Antibody replacements against a LytTR family protein

The target is a LytTR family DNA-binding domain-containing protein from Chromatiaceae, with this sequence: MDVVYLRADQKYVSVCHPDGLLLIDGSLRTFERDFPDLLLRIHRNTLVARSRLLGLERRPDGSTCALLLDCNDTPVVSRRHLAEVRRWLREMRRSNDAE

The starting antibody Fv, with heavy chain (HC) and light chain (LC) each numbered sequentially, is: VH: QVQLKESGPGLVAPSQSLSITCTVSGFSLKNYAVHWVRQPPGKGLEWLGVIAWSGVTSYNSALMSRVSISKDNSKSQVFLKMKSLQTDDTAMYYCARDNYSDDEPSYYFGYWGQGTSVTVSS VL: QAVVTQESALTTSPGETVTLTCRSSTGAVTTSHSVNWVQEKPDHLFTGLIGGTSSRRPGVPARFSGSLIGDKAALTITGAQTEDEAIYFCALRFNKNSVFGGGTKLTVL

Modelled complex:
């Protein structure tokens, strides 16, 4: 499955895929629980594919956005989730360097 | 410290395939994305594609049927392959690293190799 | 297909402030385009200057700044120096691609 990001939209989840957008039944909590190694929560309404996260970009207004491979959108990383996103990036690099 | 160096065949006949290797040092390919960019003689730059730290790729939409990017993390090498070359594929070919960091802004084209010349001649 | 347009050439003098611009055929340039500025010196010596619209790469002189001005991205050189004579490219991210402008040849006389 070639997911770029998931976004909560009322009672549906929008699934962003390199080839388009798909609406499905479900919740972000379920996807996060079932795919913890593949998906990273960046906002209460947004999960991103870990493998497609190129980096973070700070904007002049102080917000931080996720840069995603093969994606036109740059979803906002909420202030609440920013510390966890940064921690994951650090730990992933430390793990990669150890090999 | 950070270095990228391209190595390719120099001369390629029309309709043949191109293989170029980007050898990197001073960083791990497991942590950074690498882009391929070319510059035809006397013209501007054309982005060819990118391979992320994860190995996931994305390509220039106009070229994606002919372009393939792969890497070998253990050898610190990134590979560009193009098929069905024509004379207008003659260019300098570059690899470039972005700057992925949770403490710094992302740079798509921060560090560049010196490039390798490829001539497609009938 | 998106076209990114830059001035083909600009001339300035040492100590002067010069601004290079980068325009998109698709509309206004925004922060979502993740604007990059790249400098090319002889012989094919490419160096990134600015990423994320306004963020200088470490080691790039403070006289280089990136911004959005109106509908365009801009690279401003405050107090140009003779070594700033180069070709400057912008790159915009949109529609899953990175698209380069044609480059601006800056002459410092």
């Amino acid at each position: 499955m070639d997911v770029v990001y998931l976004r909560a939209d009322q009672k549906y989840v929008s699934v962003c895929h390199p080839d388009g957008l798909l609406l499905i039944d479900g919740s972000l909590r379920t996807f996060e629980r079932d795919f913890p190694d593949l998906l990273l929560r960046i906002h209460r309404n947004t999960l991103v594919a870990r493998s497609r996260l190129l980096g973070l970009e700070r904007r002049p207004d102080g917000s931080t956005c996720a840069l995603l491979l093969d994606c036109n959108d740059t979803p906002v990383v909420s202030r609440r989730h920013l510390a966890e996103v940064r921690r994951w990036l650090r730990e992933m690099r430390r793990s990669n360097d150890a090999e | 410290q950070v270095q990228l160096k391209e190595s390719g065949p120099g001369l390629v006949a029309p309709s043949q395939s191109l293989s170029i290797t980007c050898t990197v040092s001073g960083f791990s390919l497991k942590n950074y994305a690498v882009h391929w960019v070319r510059q035809p003689p006397g013209k501007g730059l054309e982005w060819l594609g990118v391979i992320a730290w994860s190995g996931v790729t994305s390509y220039n939409s106009a070229l994606m049927s002919r372009v393939s990017i792969s890497k070998d993390n253990s050898k610190s090498q990134v590979f560009l392959k193009m098929k069905s070359l024509q004379t207008d594929d003659t260019a300098m070919y570059y690899c470039a690293r972005d700057n992925y960091s949770d403490d710094e802004p992302s740079y798509y084209f921060g560090y560049w190799g010196q490039g390798t010349s490829v001539t497609v001649s009938s | 297909q998106a076209v990114v347009t830059q001035e083909s050439a600009l001339t300035t003098s040492p100590g002067e402030t010069v601004t290079l611009t980068c325009r998109s055929s698709t509309g206004a340039v925004t922060t979502s385009h993740s604007v990059n500025w790249v400098q090319e010196k002889p012989d094919h010596l490419f160096t990134g200057l600015i990423g994320g619209t306004s963020s200088r790469r470490p080691g790039v002189p403070a006289r280089f700044s990136g911004s959005l001005i109106g509908d365009k991205a801009a690279l401003t050189i405050t107090g140009a120096q003779t070594e700033d004579e180069a070709i400057y490219f912008c790159a915009l991210r949109f529609n899953k691609n990175s698209v380069f402008g044609g480059g601006t040849k800056l002459t410092v006389l």

Every structure and effect on binding here is a computed prediction, presumably a reasonable guess, and none has been measured.

We begin with HC K30T, in CDR-H1, which the calculation strongly disfavors. The lysine lies against target N96, hydrogen bonds to it through the backbone, and forms a salt bridge with target E99. Threonine is short, uncharged and branched near the backbone, but the mutant cannot be placed reliably on the target, so we cannot say which property matters.

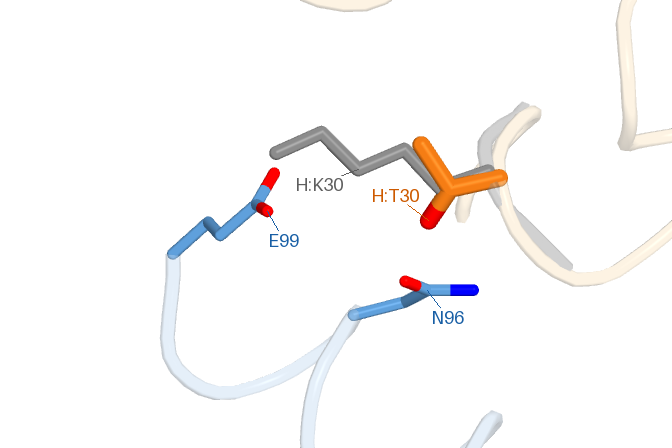
HC K30T near target N96 and E99, with the old side chain gray, the new one orange and target residues blue, as in all the close-ups. The close-ups each come from a single predicted structure, whose polar contacts are dashed; the description keeps to bonds found in a majority of the models.

Next comes HC Y100F/P105L, in CDR-H3. The calculation favors it, and it becomes the best design so far. The tyrosine rests on target G55 and L89, whereas phenylalanine meets L89 and M92. A ring without a hydroxyl plausibly suits those nonpolar neighbors. Leucine, like the proline before it, only grazes target L56, though it could change how the loop bends, so the credit stays shared.

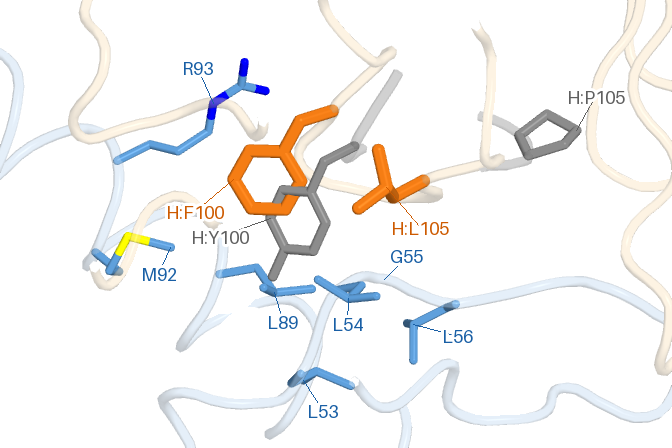
HC Y100F/P105L with target L54, G55, L56, L89 and M92.

HC Y32V/LC S34R alters the first CDR of each chain and is strongly disfavored. Valine cannot make the tyrosine's hydrogen bond to target R93. The LC serine's hydrogen bond to target E57 goes too, and the arginine lies against target L67 instead of pairing with that acid. LC T31 also loses target R59 and P60. Either replacement could be responsible.

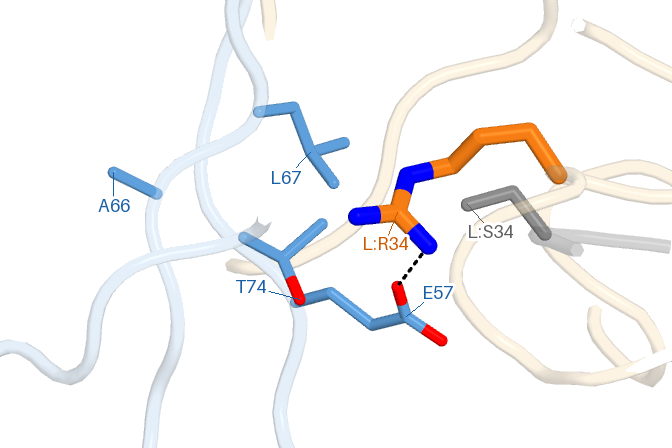
LC S34R with target E57, L67 and T74.

With HC E104G, in CDR-H3, the calculation sees little difference, and we keep the glutamate. Its contact with target L56 gives way to a backbone-to-backbone hydrogen bond with the same residue. HC D103 and L105 gain contacts while HC N31, W53 and F100 lose some, so the gains and losses may cancel.

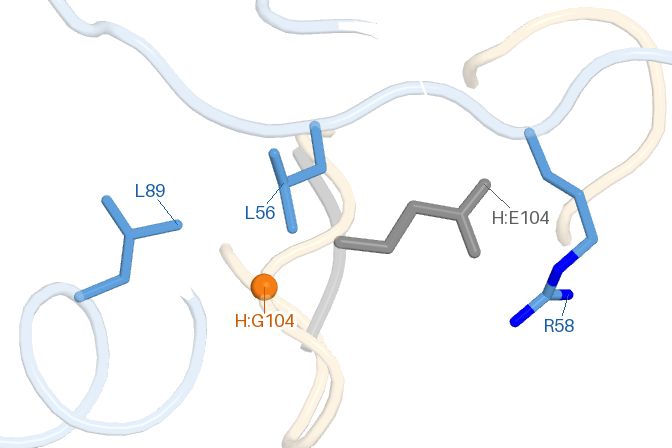
HC E104G with target L56, R58 and L89.

HC V56L, in CDR-H2, is favored and gives us a new best design so far. Valine touches target R52 and L69, and leucine keeps both while extending to S51. A slightly longer nonpolar side chain probably fills this spot more completely. Over in CDR-H3, HC D102 also gains a backbone hydrogen bond to target R86.

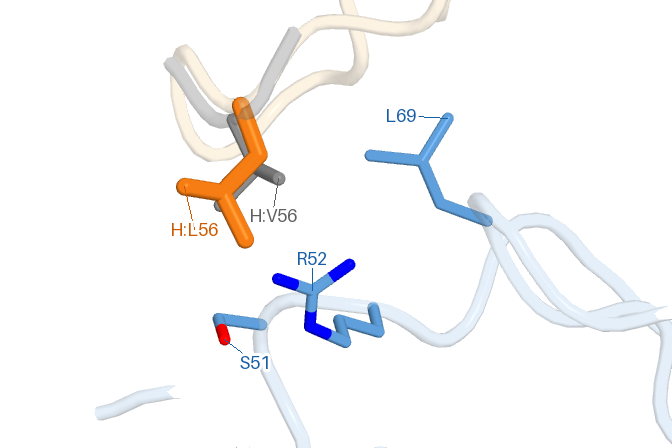
HC V56L with target S51, R52 and L69.

Now take HC L56V/D102L, which the calculation disfavors. Going back to valine gives up target S51. In CDR-H3, the aspartate forms salt bridges with helical target residues R90 and R93 and a backbone hydrogen bond to R86, while leucine merely brushes R93. An acid makes chemical sense among these arginines, but the return to valine could explain the decline by itself.

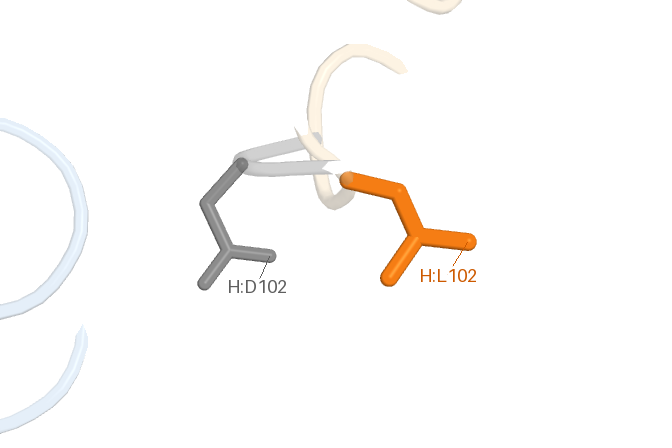
HC D102L, with the old binder laid onto the new pose and no target residue close enough to draw.

For LC S55G/R93W, the calculation is strongly unfavorable. The CDR-L2 serine has only a marginal contact with target R58, and glycine has no consistent one. The larger change is in CDR-L3, where the arginine hydrogen bonds to the backbone of target L68 and C71, and tryptophan hardly meets either. A long, flexible donor likely serves those carbonyls better than a rigid ring, although neither replacement is tested alone.

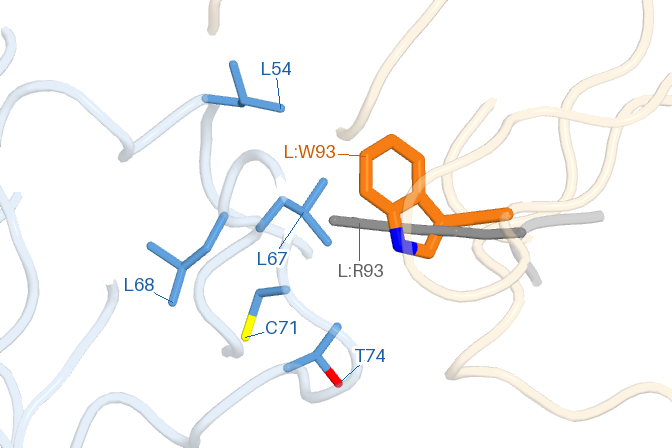
LC R93W with target L67, L68 and C71.

HC K30Y/F100G/Y108R comes out about level and is not kept. In CDR-H1, tyrosine gives up the lysine's bonds to target N96 and E99. In CDR-H3, glycine abandons the ring's contacts with target L54, G55, L89 and M92, and arginine only skims L67, where the tyrosine was seated. HC Y32 gains contact with target R93, but the contacts do not explain why so much loss is tolerated. Evidently a missing salt bridge is not enough to account for K30T.

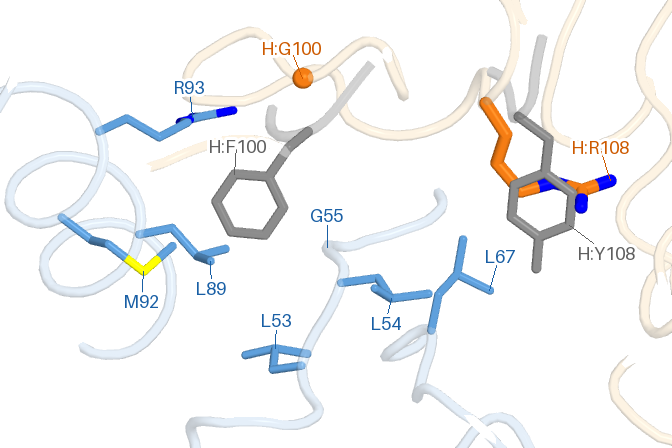
HC F100G/Y108R with target L54, G55, L67, L89 and M92.

The calculation strongly disfavors HC A52R, in CDR-H2. The alanine sits just within reach of target L54 and L69, and the arginine mutant yields no dependable complex. A reasonable inference is that a long, charged side chain cannot be accommodated beside these leucines. A position with little contact may still need to stay small.

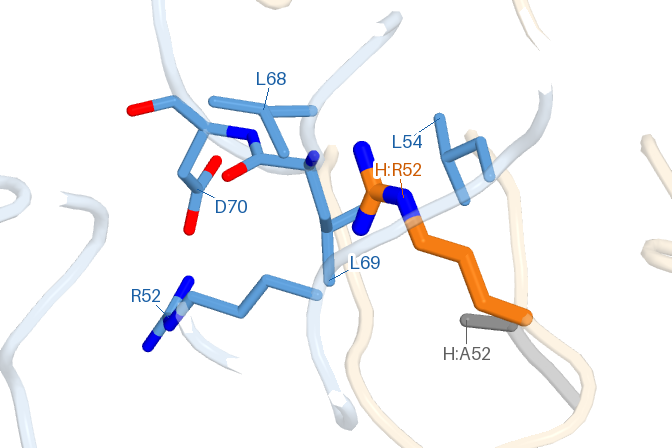
HC A52R laid onto the earlier design's pose, with target R52, L54 and L69.

HC E104I makes no clear difference and is set aside. In the best design so far, this CDR-H3 glutamate forms salt bridges with target R58 and R86 and a hydrogen bond to T64. Isoleucine substitutes nonpolar contact with target L56, E57 and R86. Since glycine is also neutral here, the charge appears dispensable, however attractive its salt bridges look.

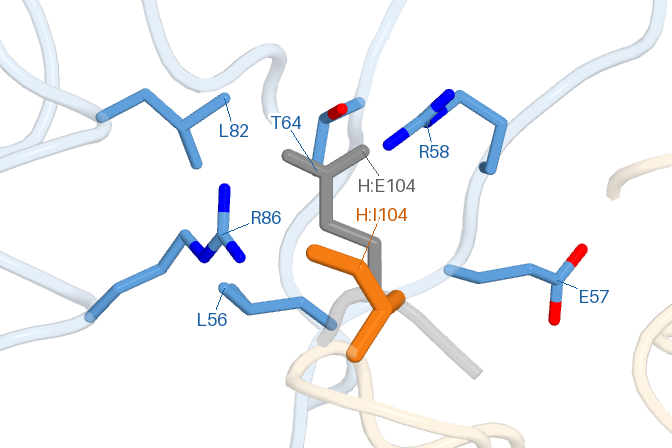
HC E104I with target L56, E57, R58, T64 and R86.

Back in CDR-H1, HC N31Y is strongly disfavored. Asparagine lies against target R93 and hydrogen bonds to N96 and D97, all on a helix. Tyrosine touches target M92 and N96 but makes neither hydrogen bond. The ring is probably too large to put a polar group where this helix can use it.

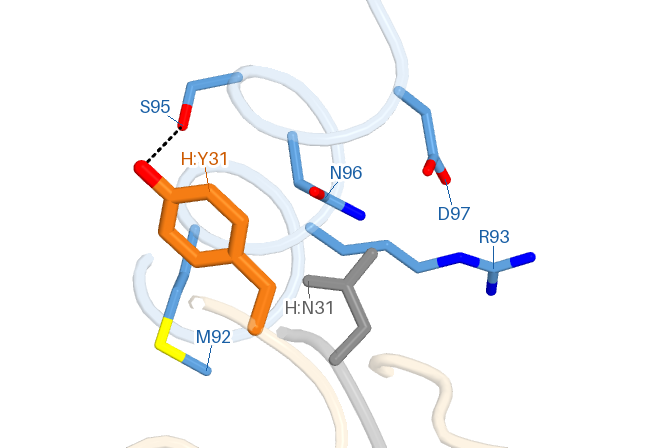
HC N31Y with target M92, R93, N96 and D97.

HC S58D, in CDR-H2, leaves the calculation essentially indifferent, so serine stays. Serine touches target L69 and hydrogen bonds to D70. Aspartate touches both and bonds to the backbone of D70, but brings negative charges together. Meanwhile LC K96 gains a salt bridge with target D70, which may offset the repulsion, and loses its hydrogen bond to the backbone of target P18.

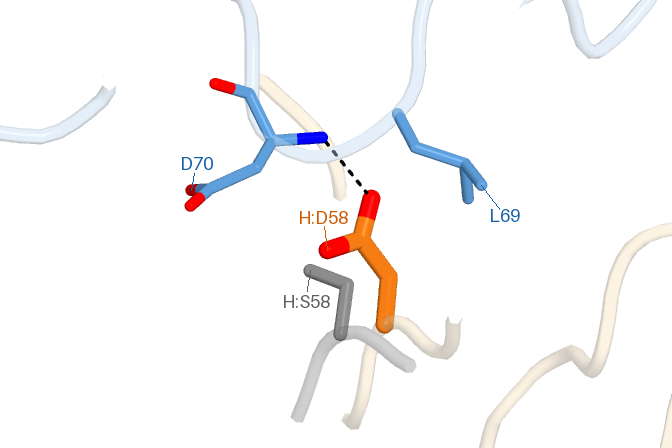
HC S58D with target L69 and D70.

Consider HC T57F/LC G52K/S55L, a mutant the calculation strongly disfavors. The CDR-H2 threonine lies at the fringe of target L69 and D70, and the CDR-L2 glycine and serine lie at the fringe of target R58, the glycine also near E57. Every replacement adds bulk, so crowding is conceivable, but without a trustworthy model of the complex we cannot locate the problem.

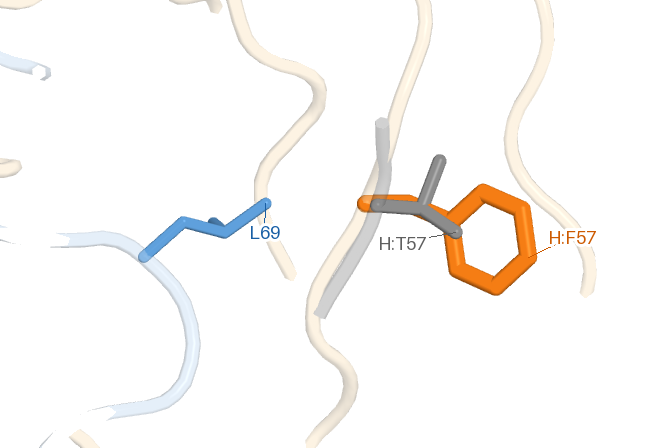
HC T57F laid onto the earlier design's pose, with target L69.

HC S54V/LC S55H is also strongly disfavored. In CDR-H2, valine still touches target S51 but lacks the hydroxyl for serine's hydrogen bond to its backbone. In CDR-L2, histidine gains contact with target R58 and a hydrogen bond to its backbone, while HC E104 loses its bonds to that arginine. The missing hydroxyl or the rearrangement around target R58 could each be costly.

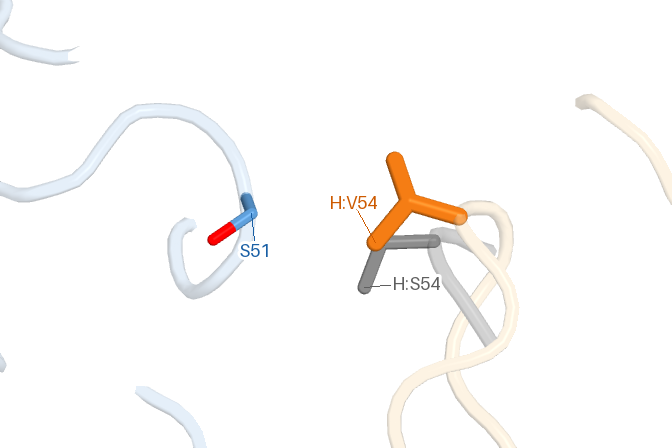
HC S54V with target S51.

When we try HC S58F/LC N95G, the calculation comes down heavily against it, and the complex is too uncertain to read. Phenylalanine in CDR-H2 removes the hydroxyl that bonds to target D70 and adds much more bulk than the tolerated aspartate. The CDR-L3 asparagine bonds to target N72 through its backbone, which glycine might loosen. We cannot separate these possibilities.

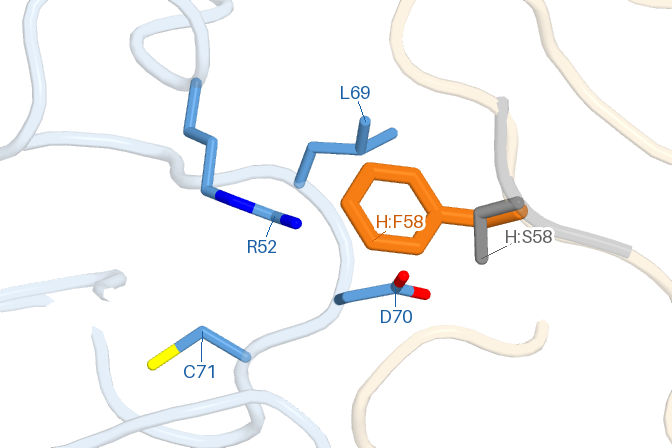
HC S58F laid onto the earlier design's pose, with target R52, L69 and D70.

HC N31S/W53H/E104G, spanning the heavy-chain CDRs, is favored and becomes the best design so far. Serine keeps target R93 and the hydrogen bond to N96, and trades the bond to D97 for one to the backbone of M92. Histidine keeps target S51 and M92, gives up W88, and bonds to the backbone of R50 instead of L53. Glycine exchanges the glutamate's salt bridges for a backbone bond with target L56. Because E104G alone is neutral in an earlier design, the compact polar residues at HC 31 and 53 may be the source of the gain, but none is isolated here.

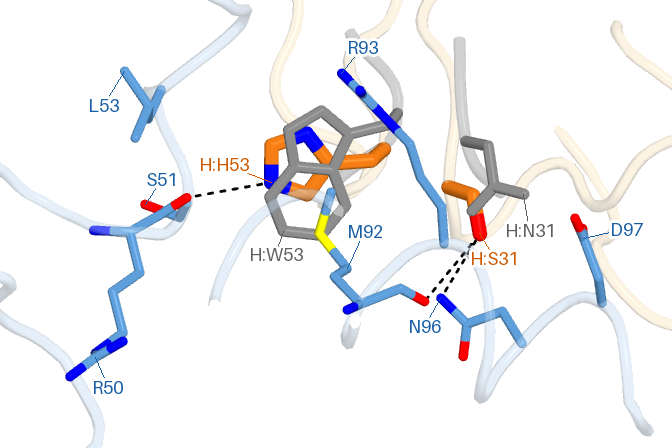
HC W53H/N31S with target R50, S51, M92, R93, N96 and D97.

HC S106V, in CDR-H3, is favored by the calculation and carried forward. Both residues make a backbone-to-backbone hydrogen bond with target L56, and valine adds contact with G55 and L67. It probably covers a nonpolar patch on the target's strands that serine leaves open. HC F100 also regains target L54, and HC D103 gains a salt bridge with target R86.

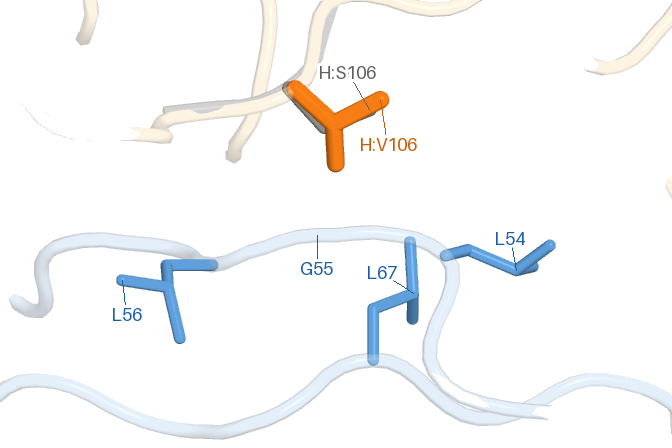
HC S106V with target G55, L56 and L67.

That mutant is the best design overall. It carries HC N31S/W53H/V56L/Y100F/E104G/P105L/S106V with the LC unchanged, has a confidently modelled interface, and is strongly favored over the start. Its sequence is: VH: QVQLKESGPGLVAPSQSLSITCTVSGFSLKSYAVHWVRQPPGKGLEWLGVIAHSGLTSYNSALMSRVSISKDNSKSQVFLKMKSLQTDDTAMYYCARDNFSDDGLVYYFGYWGQGTSVTVSS VL: QAVVTQESALTTSPGETVTLTCRSSTGAVTTSHSVNWVQEKPDHLFTGLIGGTSSRRPGVPARFSGSLIGDKAALTITGAQTEDEAIYFCALRFNKNSVFGGGTKLTVL

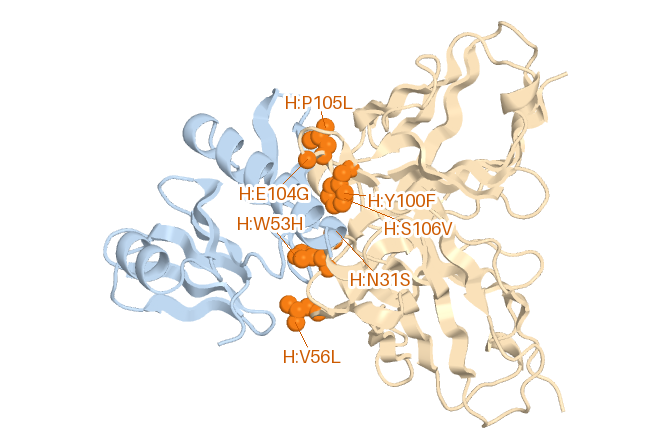
The final complex, with the target pale blue, the binder pale orange and side chains that differ from the start as orange spheres.

So what does this target want? Along its strand from L54 to R58, and at neighboring L67, the predictions favor a CDR-H3 that offers backbone hydrogen bonds through HC G104 and V106 and nonpolar cover through HC F100, L105, V106 and Y108. Valine at HC 106 has the most direct support, as does leucine at HC 56 beside target S51 and R52. HC 104 needs no charge, and the rings at HC 100 and 108 can be lost in at least one combination.

Around that patch, the predictions favor compact polar residues: serine at HC 31 against the target's helix, histidine and serine at HC 53 and 54 against the backbone of target R50 and S51, and serine or aspartate at HC 58 by target D70. The favored design also keeps HC D103 paired with target R58 and R86, LC S34 bonded to target E57, and LC R93 and K96 bonded to the target's backbone, though their individual worth is untested.

The clearest things to avoid, by these predictions, are threonine at HC 30, tyrosine at HC 31 and arginine at HC 52. With less certainty, they also argue against trading the hydrogen-bonding side chains at HC 32, 54 and 58 or LC 34 and 93 for ones that cannot make the same bonds, and against adding bulk where CDR-H2 and CDR-L2 just skirt the target.